Editing a nanobody against 2-iminobutanoate/2-iminopropanoate deaminase

The nanobody covered a patch of 2-iminobutanoate/2-iminopropanoate deaminase made up of the end of a helix and the loop after it, a strand near the N-terminus, and the C-terminal tail. This surface mixed charged side chains with exposed backbone and a few nonpolar residues.

Target sequence: MSSIIRKIINTSKAPAAIGPYSQAVVVDRTMYVSGQLGMDPASGQLVEGGVQAQTKQALVNMGEILKEAGCGYDSVVKTTVLLADMNDFVSVNDVYKTFFSSSFPARAAYQVAALPRGGLVEIEAVAVLGPLTEVS

Starting nanobody sequence: QVQLQESGGGLVQPGGSLRLSCAASGFTFDDYAMSWVRQAPGEGREWVSSITWNGKYTYYADSVKGRFTIARDNVKNTLYLLMDSLKSDDTAVYYCARGSKGSTSRLDSWGQGTQVTVSS

The two are predicted to dock like this:
Amino acid sequence: MSSIIRKIINTSKAPAAIGPYSQAVVVDRTMYVSGQLGMDPASGQLVEGGVQAQTKQALVNMGEILKEAGCGYDSVVKTTVLLADMNDFVSVNDVYKTFFSSSFPARAAYQVAALPRGGLVEIEAVAVLGPLTEVS
Amino acid sequence: QVQLQESGGGLVQPGGSLRLSCAASGFTFDDYAMSWVRQAPGEGREWVSSITWNGKYTYYADSVKGRFTIARDNVKNTLYLLMDSLKSDDTAVYYCARGSKGSTSRLDSWGQGTQVTVSS
Repeated sequence: MSSIIRKIINTSKAPAAIGPYSQAVVVDRTMYVSGQLGMDPASGQLVEGGVQAQTKQALVNMGEILKEAGCGYDSVVKTTVLLADMNDFVSVNDVYKTFFSSSFPARAAYQVAALPRGGLVEIEAVAVLGPLTEVS
Repeated sequence: QVQLQESGGGLVQPGGSLRLSCAASGFTFDDYAMSWVRQAPGEGREWVSSITWNGKYTYYADSVKGRFTIARDNVKNTLYLLMDSLKSDDTAVYYCARGSKGSTSRLDSWGQGTQVTVSS
């Protein structure tokens, strides 16, 4: 009897998991990426420059986790964007659109009461491993 | 110019084994995830297996799990597919393919393929 394979993804090029979670988990071909804050992986601190700088760093961190698993932003099929302030959504989108291609992931975006470390944005993702064929 | 050259195909009986090789040149091999894709006569291409740039993670289609093993040698710039317990349904041309930089969802370079035939 074969079991379902679960893989833990870990890279030093993204912020370390400092709690009871993994940077990402893969089950079969589906990859669940933990929410990324705009945190510099070396210093462990939120980057300066406000919500756009934090959005960029969060997506860079996500990219390192995706690369470790053997995929990239084009593998992402779903994101959830958590905001400290919904008024930042347009500013976040201006950065977000530079990381994803015209085949954008499905998305939810909403404001939360607070984010860890006083973050302004947190982005989680679901990705699918292996090649994808676009159909229209 | 990216070059991918497969070898090791052939005729084998059901339950038999083969090892495919893919020699890579013209790019920095250990920067890229690599995949095997197969195509049976009259059918579309079917993804078989992928391996990360450093070999740490491997992925398999359900149809080959437990029977096929993907491996890479980043010193020799070679990708492998070890195929065990072969079935007639495994008959296909097997292609070595490179993922585009920064994404494995798009395969940007392909070899010419090697034929694997499983028949009694």

All structures and changes in binding described here were computed, not measured. Residues are numbered sequentially along each chain, not by an antibody scheme.

In the starting model, the binder's CDR2 lay across target residues Lys7 to Ile9 and Glu68 to Gly70, while CDR3 reached target Gly70, Asp74, Pro131 and Leu132. From the binder's framework, Trp47 rested against target Arg29 and Pro131, and Lys65 formed a salt bridge with target Asp28. Each variant was made from the best design so far and compared with it.

Variant 1. When W53H was introduced into CDR2, predicted binding improved. The binder's Trp53 had only grazed target Lys67, whereas histidine packed against it, perhaps because the smaller ring fitted better beside the helix. Binder Ser105 also gained a hydrogen bond to target Asp74. The edit was carried forward.

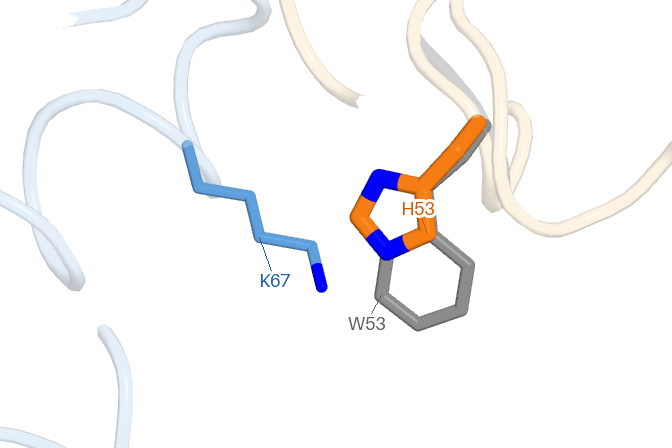
W53H beside target Lys67, with the old side chain in gray, the new one in orange and target residues in blue. The close-ups each come from a single predicted structure, whose polar contacts are dashed; the text follows the consensus of the predictions, so the two can differ.

Variant 2. For Y59R in CDR2, the prediction moved in neither direction. Binder Tyr59 had packed against target Lys7, Ala69 and Leu129 and hydrogen-bonded to the Ala69 backbone. Arginine kept the Leu129 contact and bonded to the backbone of target Gly130, but brought its positive charge near target Arg29. Among other shifts, binder Lys65 lost its salt bridge and binder Asn54 gained a hydrogen bond to target Glu68. Gains and losses may have cancelled, and tyrosine stayed.

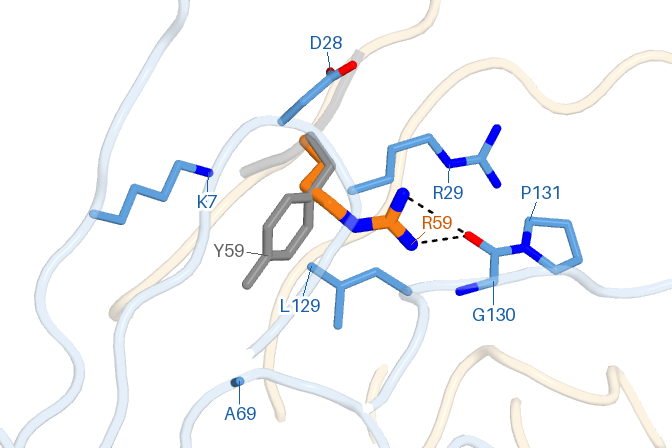
Y59R with target Lys7, Arg29, Ala69, Leu129 and Gly130.

Variant 3. With D31A in CDR1 and S105T in CDR3, the modelled interface was about as good as that of the best design so far. Binder position 31 made no steady contact either way. Threonine preserved serine's backbone bond with target Leu132 but hydrogen-bonded to target Ser75 in place of Asp74, possibly an even trade. Neither edit was kept.

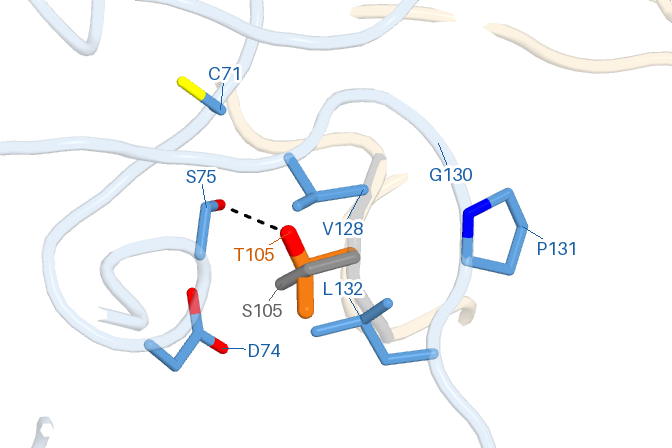
S105T with target Asp74, Ser75 and Leu132.

Variant 4. In the presence of K56I in CDR2, predicted binding appeared greatly diminished. Binder Lys56 had formed a salt bridge with target Glu68 and a hydrogen bond to the backbone of target Asn10. Isoleucine's side chain could supply neither and merely brushed Glu68. This site therefore seemed to need lysine's reach and charge, and lysine was retained.

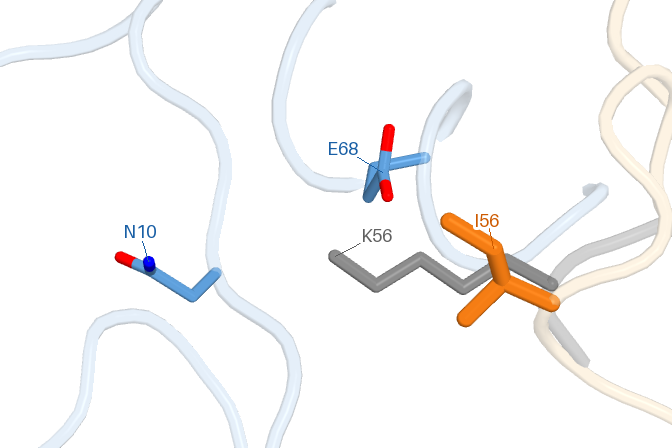
K56I with target Asn10 and Glu68.

Variant 5. Given H53W in CDR2 and S100G in CDR3, computed binding dropped sharply. Restoring tryptophan loosened the packing against target Lys67, and glycine gave up serine's faint contact with target Asp74. The direction agreed with variant 1, although a more flexible CDR3 may have added to the cost. Both edits were discarded.

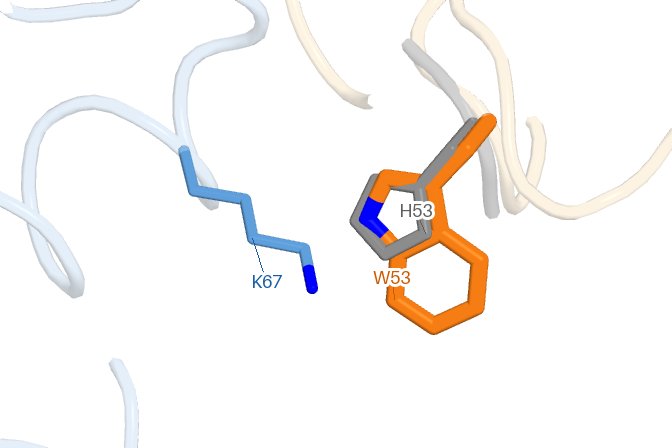
H53W beside target Lys67.

Variant 6. When S103L and R106H were introduced into CDR3, binding was predicted to weaken greatly. Leucine still lay against target Cys71 but could not make serine's hydrogen bond to target Asp74. Histidine bonded to Asp74, which arginine had only skimmed. However, binder Thr52, His53 and Thr104 lost contacts with target Gly70, Lys67 and Gly130, respectively. The damage could not be assigned to either edit, and neither was kept.

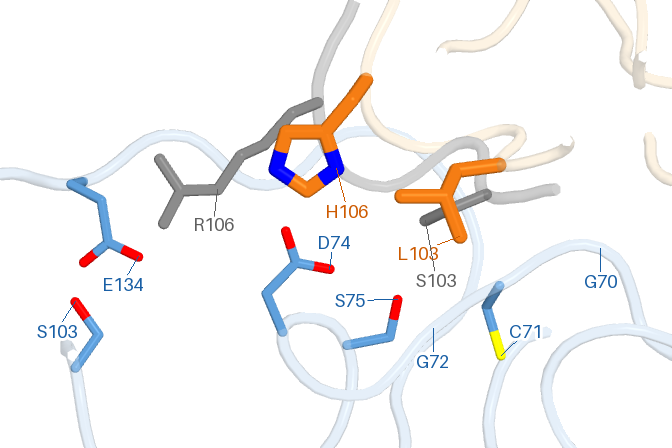
S103L and R106H with target Cys71, Asp74 and Glu134.

Variant 7. For N54D in CDR2 with R106Y in CDR3, the predicted direction of binding was downward. Tyrosine improved on arginine's glancing contacts, packing against target Asp74 and hydrogen-bonding to target Glu134. Aspartate lost asparagine's light touch on target Glu68, plausibly through charge repulsion, and neighbouring binder residues Thr52 and His53 lost packing. The pair was set aside.

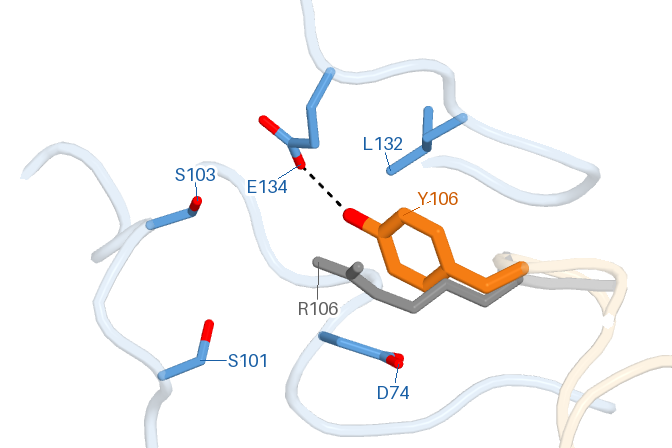
R106Y with target Asp74, Leu132 and Glu134.

Variant 8. With Y59F in CDR2, the modelled interface was worse than that of the best design so far. Phenylalanine kept the ring contacts with target Lys7, Ala69 and Leu129 but lacked the hydroxyl that bonded to the Ala69 backbone. Binder Thr52 and Thor104 also lost contacts. Taken with the tolerated arginine, this suggested that a hydrogen bond to target backbone mattered here. Tyrosine stayed.

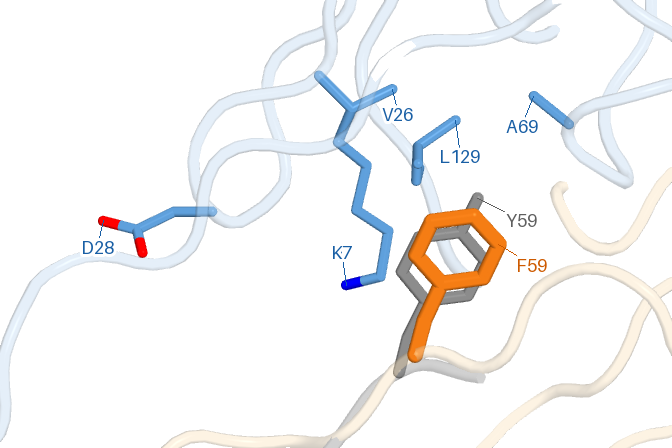
Y59F with target Lys7, Ala69 and Leu129.

Variant 9. In the presence of Y57I in CDR2 and T104A in CDR3, computed binding appeared diminished. Binder Tyr57 had packed against target Ile9 and Glu68 and bonded to the Ile8 backbone. Isoleucine touched target Lys7 instead, and binder Lys56 lost its salt bridge and hydrogen bond. Alanine kept the main-chain bond with target Gly70 but lost threonine's side-chain bonds to the Gly70 and Gly130 backbones. Either edit could have contributed, and the pair was dropped.

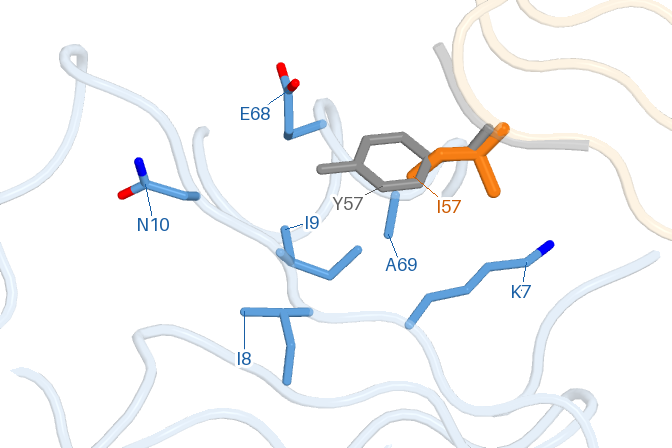
Y57I with target Lys7, Ile8, Ile9 and Glu68.

Variant 10. Given Y57V alone, predicted binding fell steeply. The nanobody could no longer be placed reliably on the target, so no new contacts could be read. A short, branched side chain probably could not span target Ile9 and Glu68 as tyrosine had, and it had no hydroxyl to offer the strand's backbone. Tyrosine was retained.

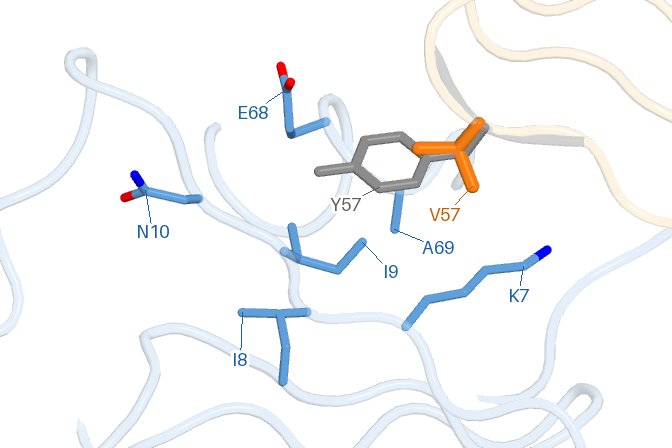
Y57V with target Ile8, Ile9 and Glu68.

Variant 11. When T104H was introduced into CDR3, predicted binding weakened. Histidine kept threonine's hydrogen bonds with target Gly70 and Gly130 and added packing against both and Leu129. Yet binder Ser103 and Ser105 lost their bonds to target Asp74, and binder Trp47 left target Arg29. The bulkier ring may have displaced its neighbours, and the edit was not kept.

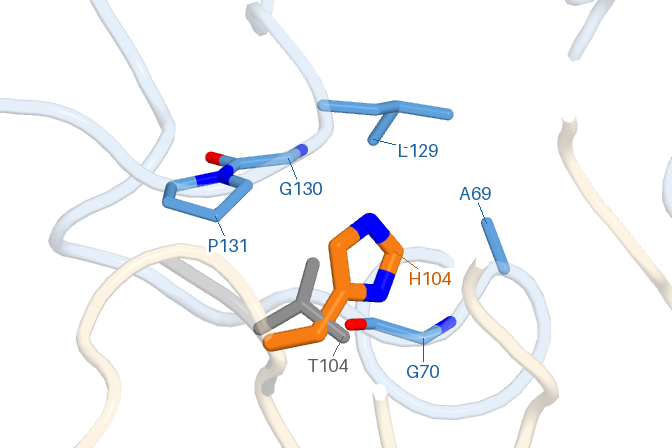
T104H with target Gly70, Leu129 and Gly130.

Variant 12. For G102Y in CDR3, the predicted direction of binding was upward. Glycine had made a main-chain hydrogen bond with target Cys71, whereas tyrosine packed against target Lys67. Binder His53 lost its own Lys67 contact, Thr52 left target Gly70, and Ser103 lost its bond to target Asp74. An aromatic ring against lysine's long hydrocarbon stem may have outweighed these losses. The edit joined W53H in the best design so far.

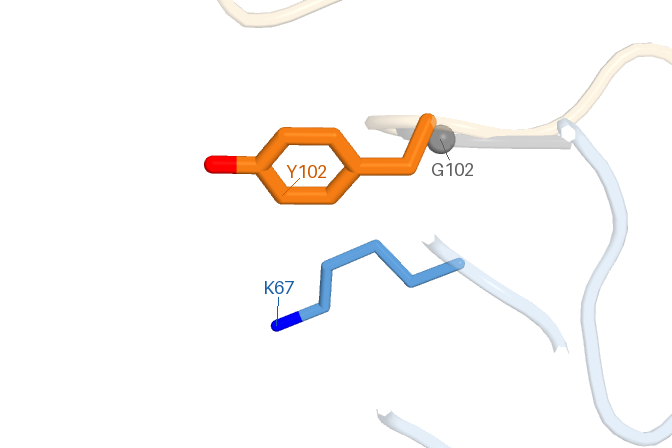
G102Y beside target Lys67.

Variant 13. With Y59N in CDR2 and S103G in CDR3, the modelled interface was far worse than that of the best design so far. No dependable pose emerged, so any explanation was tentative. Asparagine was probably too short to replace tyrosine against target Lys7, Ala69 and Leu129, while glycine removed the side chain beside target Cys71. Both edits were discarded.

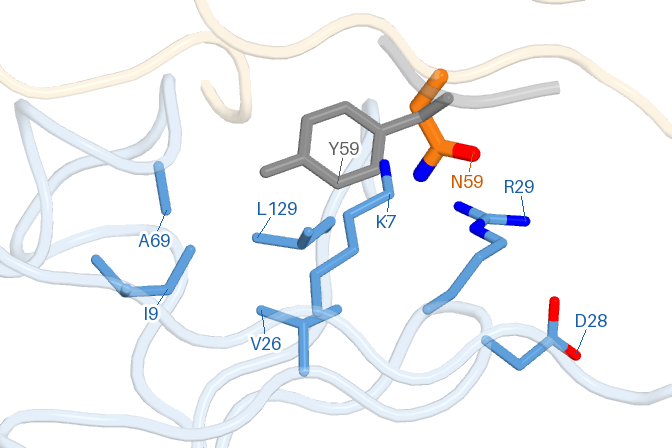
Y59N with target Lys7, Ala69 and Leu129.

Variant 14. In the presence of N54Y and Y57K in CDR2, predicted binding appeared severely diminished. The binder's placement was again uncertain. Its Asn54 had hardly met target Glu68, but its Tyr57 had packed against target Ile9 and Glu68 and bonded to the Ile8 and Asn10 backbones. Variant 10 made the loss of that tyrosine a plausible cause, without clearing N54Y. Neither edit was kept.

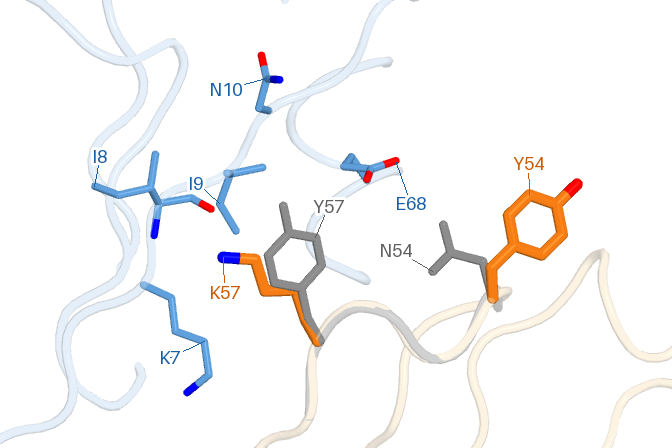
Y57K and N54Y laid onto the earlier design's pose, with target Ile8, Ile9, Asn10 and Glu68.

Variant 15. Given T104A and R106Y in CDR3, computed binding rose. By now binder Thr104 made only a main-chain bond with target Gly70, which alanine preserved. Tyrosine exchanged arginine's salt bridge with target Asp74 for packing against Asp74, Leu132 and Glu134, plus a hydrogen bond to Glu134. Each edit had earlier appeared in a poorer variant, so its partner or the surrounding loop probably mattered. Both were carried forward.

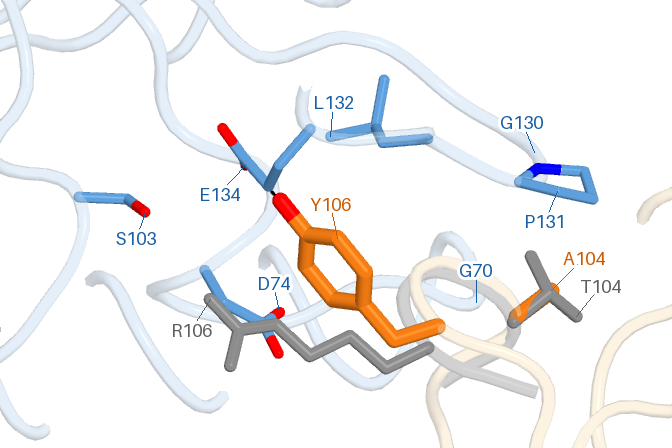
R106Y and T104A with target Gly70, Asp74, Leu132 and Glu134.

Variant 16. When T52S in CDR2 and S103N in CDR3 were introduced, predicted binding improved. Binder Thr52 had packed against target Ala69, whereas serine only grazed that region. Asparagine kept the contact with target Cys71 and added a hydrogen bond to target Asp74, perhaps through its longer reach. Binder Asn54 gained a bond to target Glu68, while binder Lys56 and Tyr57 lost bonds to the target's Asn10 and Ile8 backbones, respectively. Both edits were kept, their separate contributions unresolved.

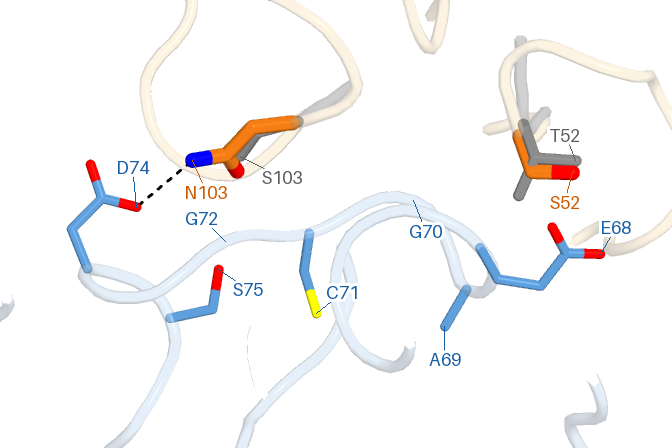
S103N and T52S with target Ala69, Gly70, Cys71 and Asp74.

The best design overall carried T52S, W53H, G102Y, S103N, T104A and R106Y. It was predicted to bind far better than the starting nanobody, and its interface was modelled with confidence.

Final sequence: QVQLQESGGGLVQPGGSLRLSCAASGFTFDDYAMSWVRQAPGEGREWVSSISHNGKYTYYADSVKGRFTIARDNVKNTLYLLMDSLKSDDTAVYYCARGSKYNASYLDSWGQGTQVTVSS

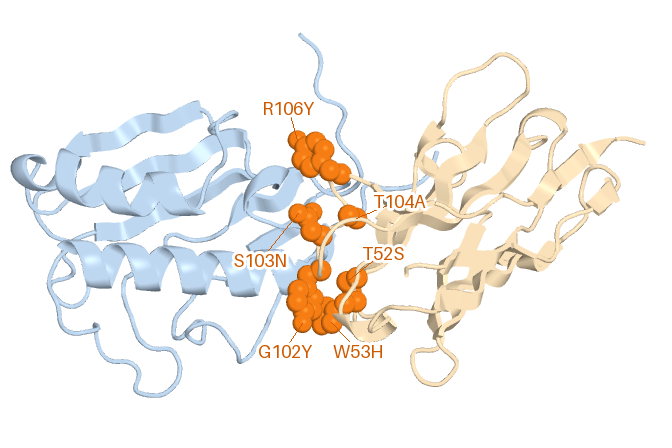
The whole final complex, with the target in pale blue, the binder in pale orange and side chains that differ from the start as orange spheres.

The predictions favored a binder anchored through CDR2. They called for Lys56 to pair with target Glu68, and Tyr57 to bridge target Ile9 and Glu68 while bonding to the strand's backbone. Binder position 59 did best with a long side chain able to hydrogen-bond to target backbone, either tyrosine or arginine. Near target Lys67, single edits supported histidine over tryptophan at binder position 53 and tyrosine over glycine at 102.

Further along CDR3, the favored arrangement had a polar Asn103 facing target Asp74, a small Ala104 bonded through its backbone to target Gly70, and an aromatic Tyr106 against the target's tail, although these came from paired edits. Binder position 105 appeared to accept serine or threonine. The predictions argued against a nonpolar replacement for binder Lys56, short branched residues at 57, removal of the Tyr59 hydroxyl and extra bulk at 104, and more tentatively against an acidic residue beside target Glu68.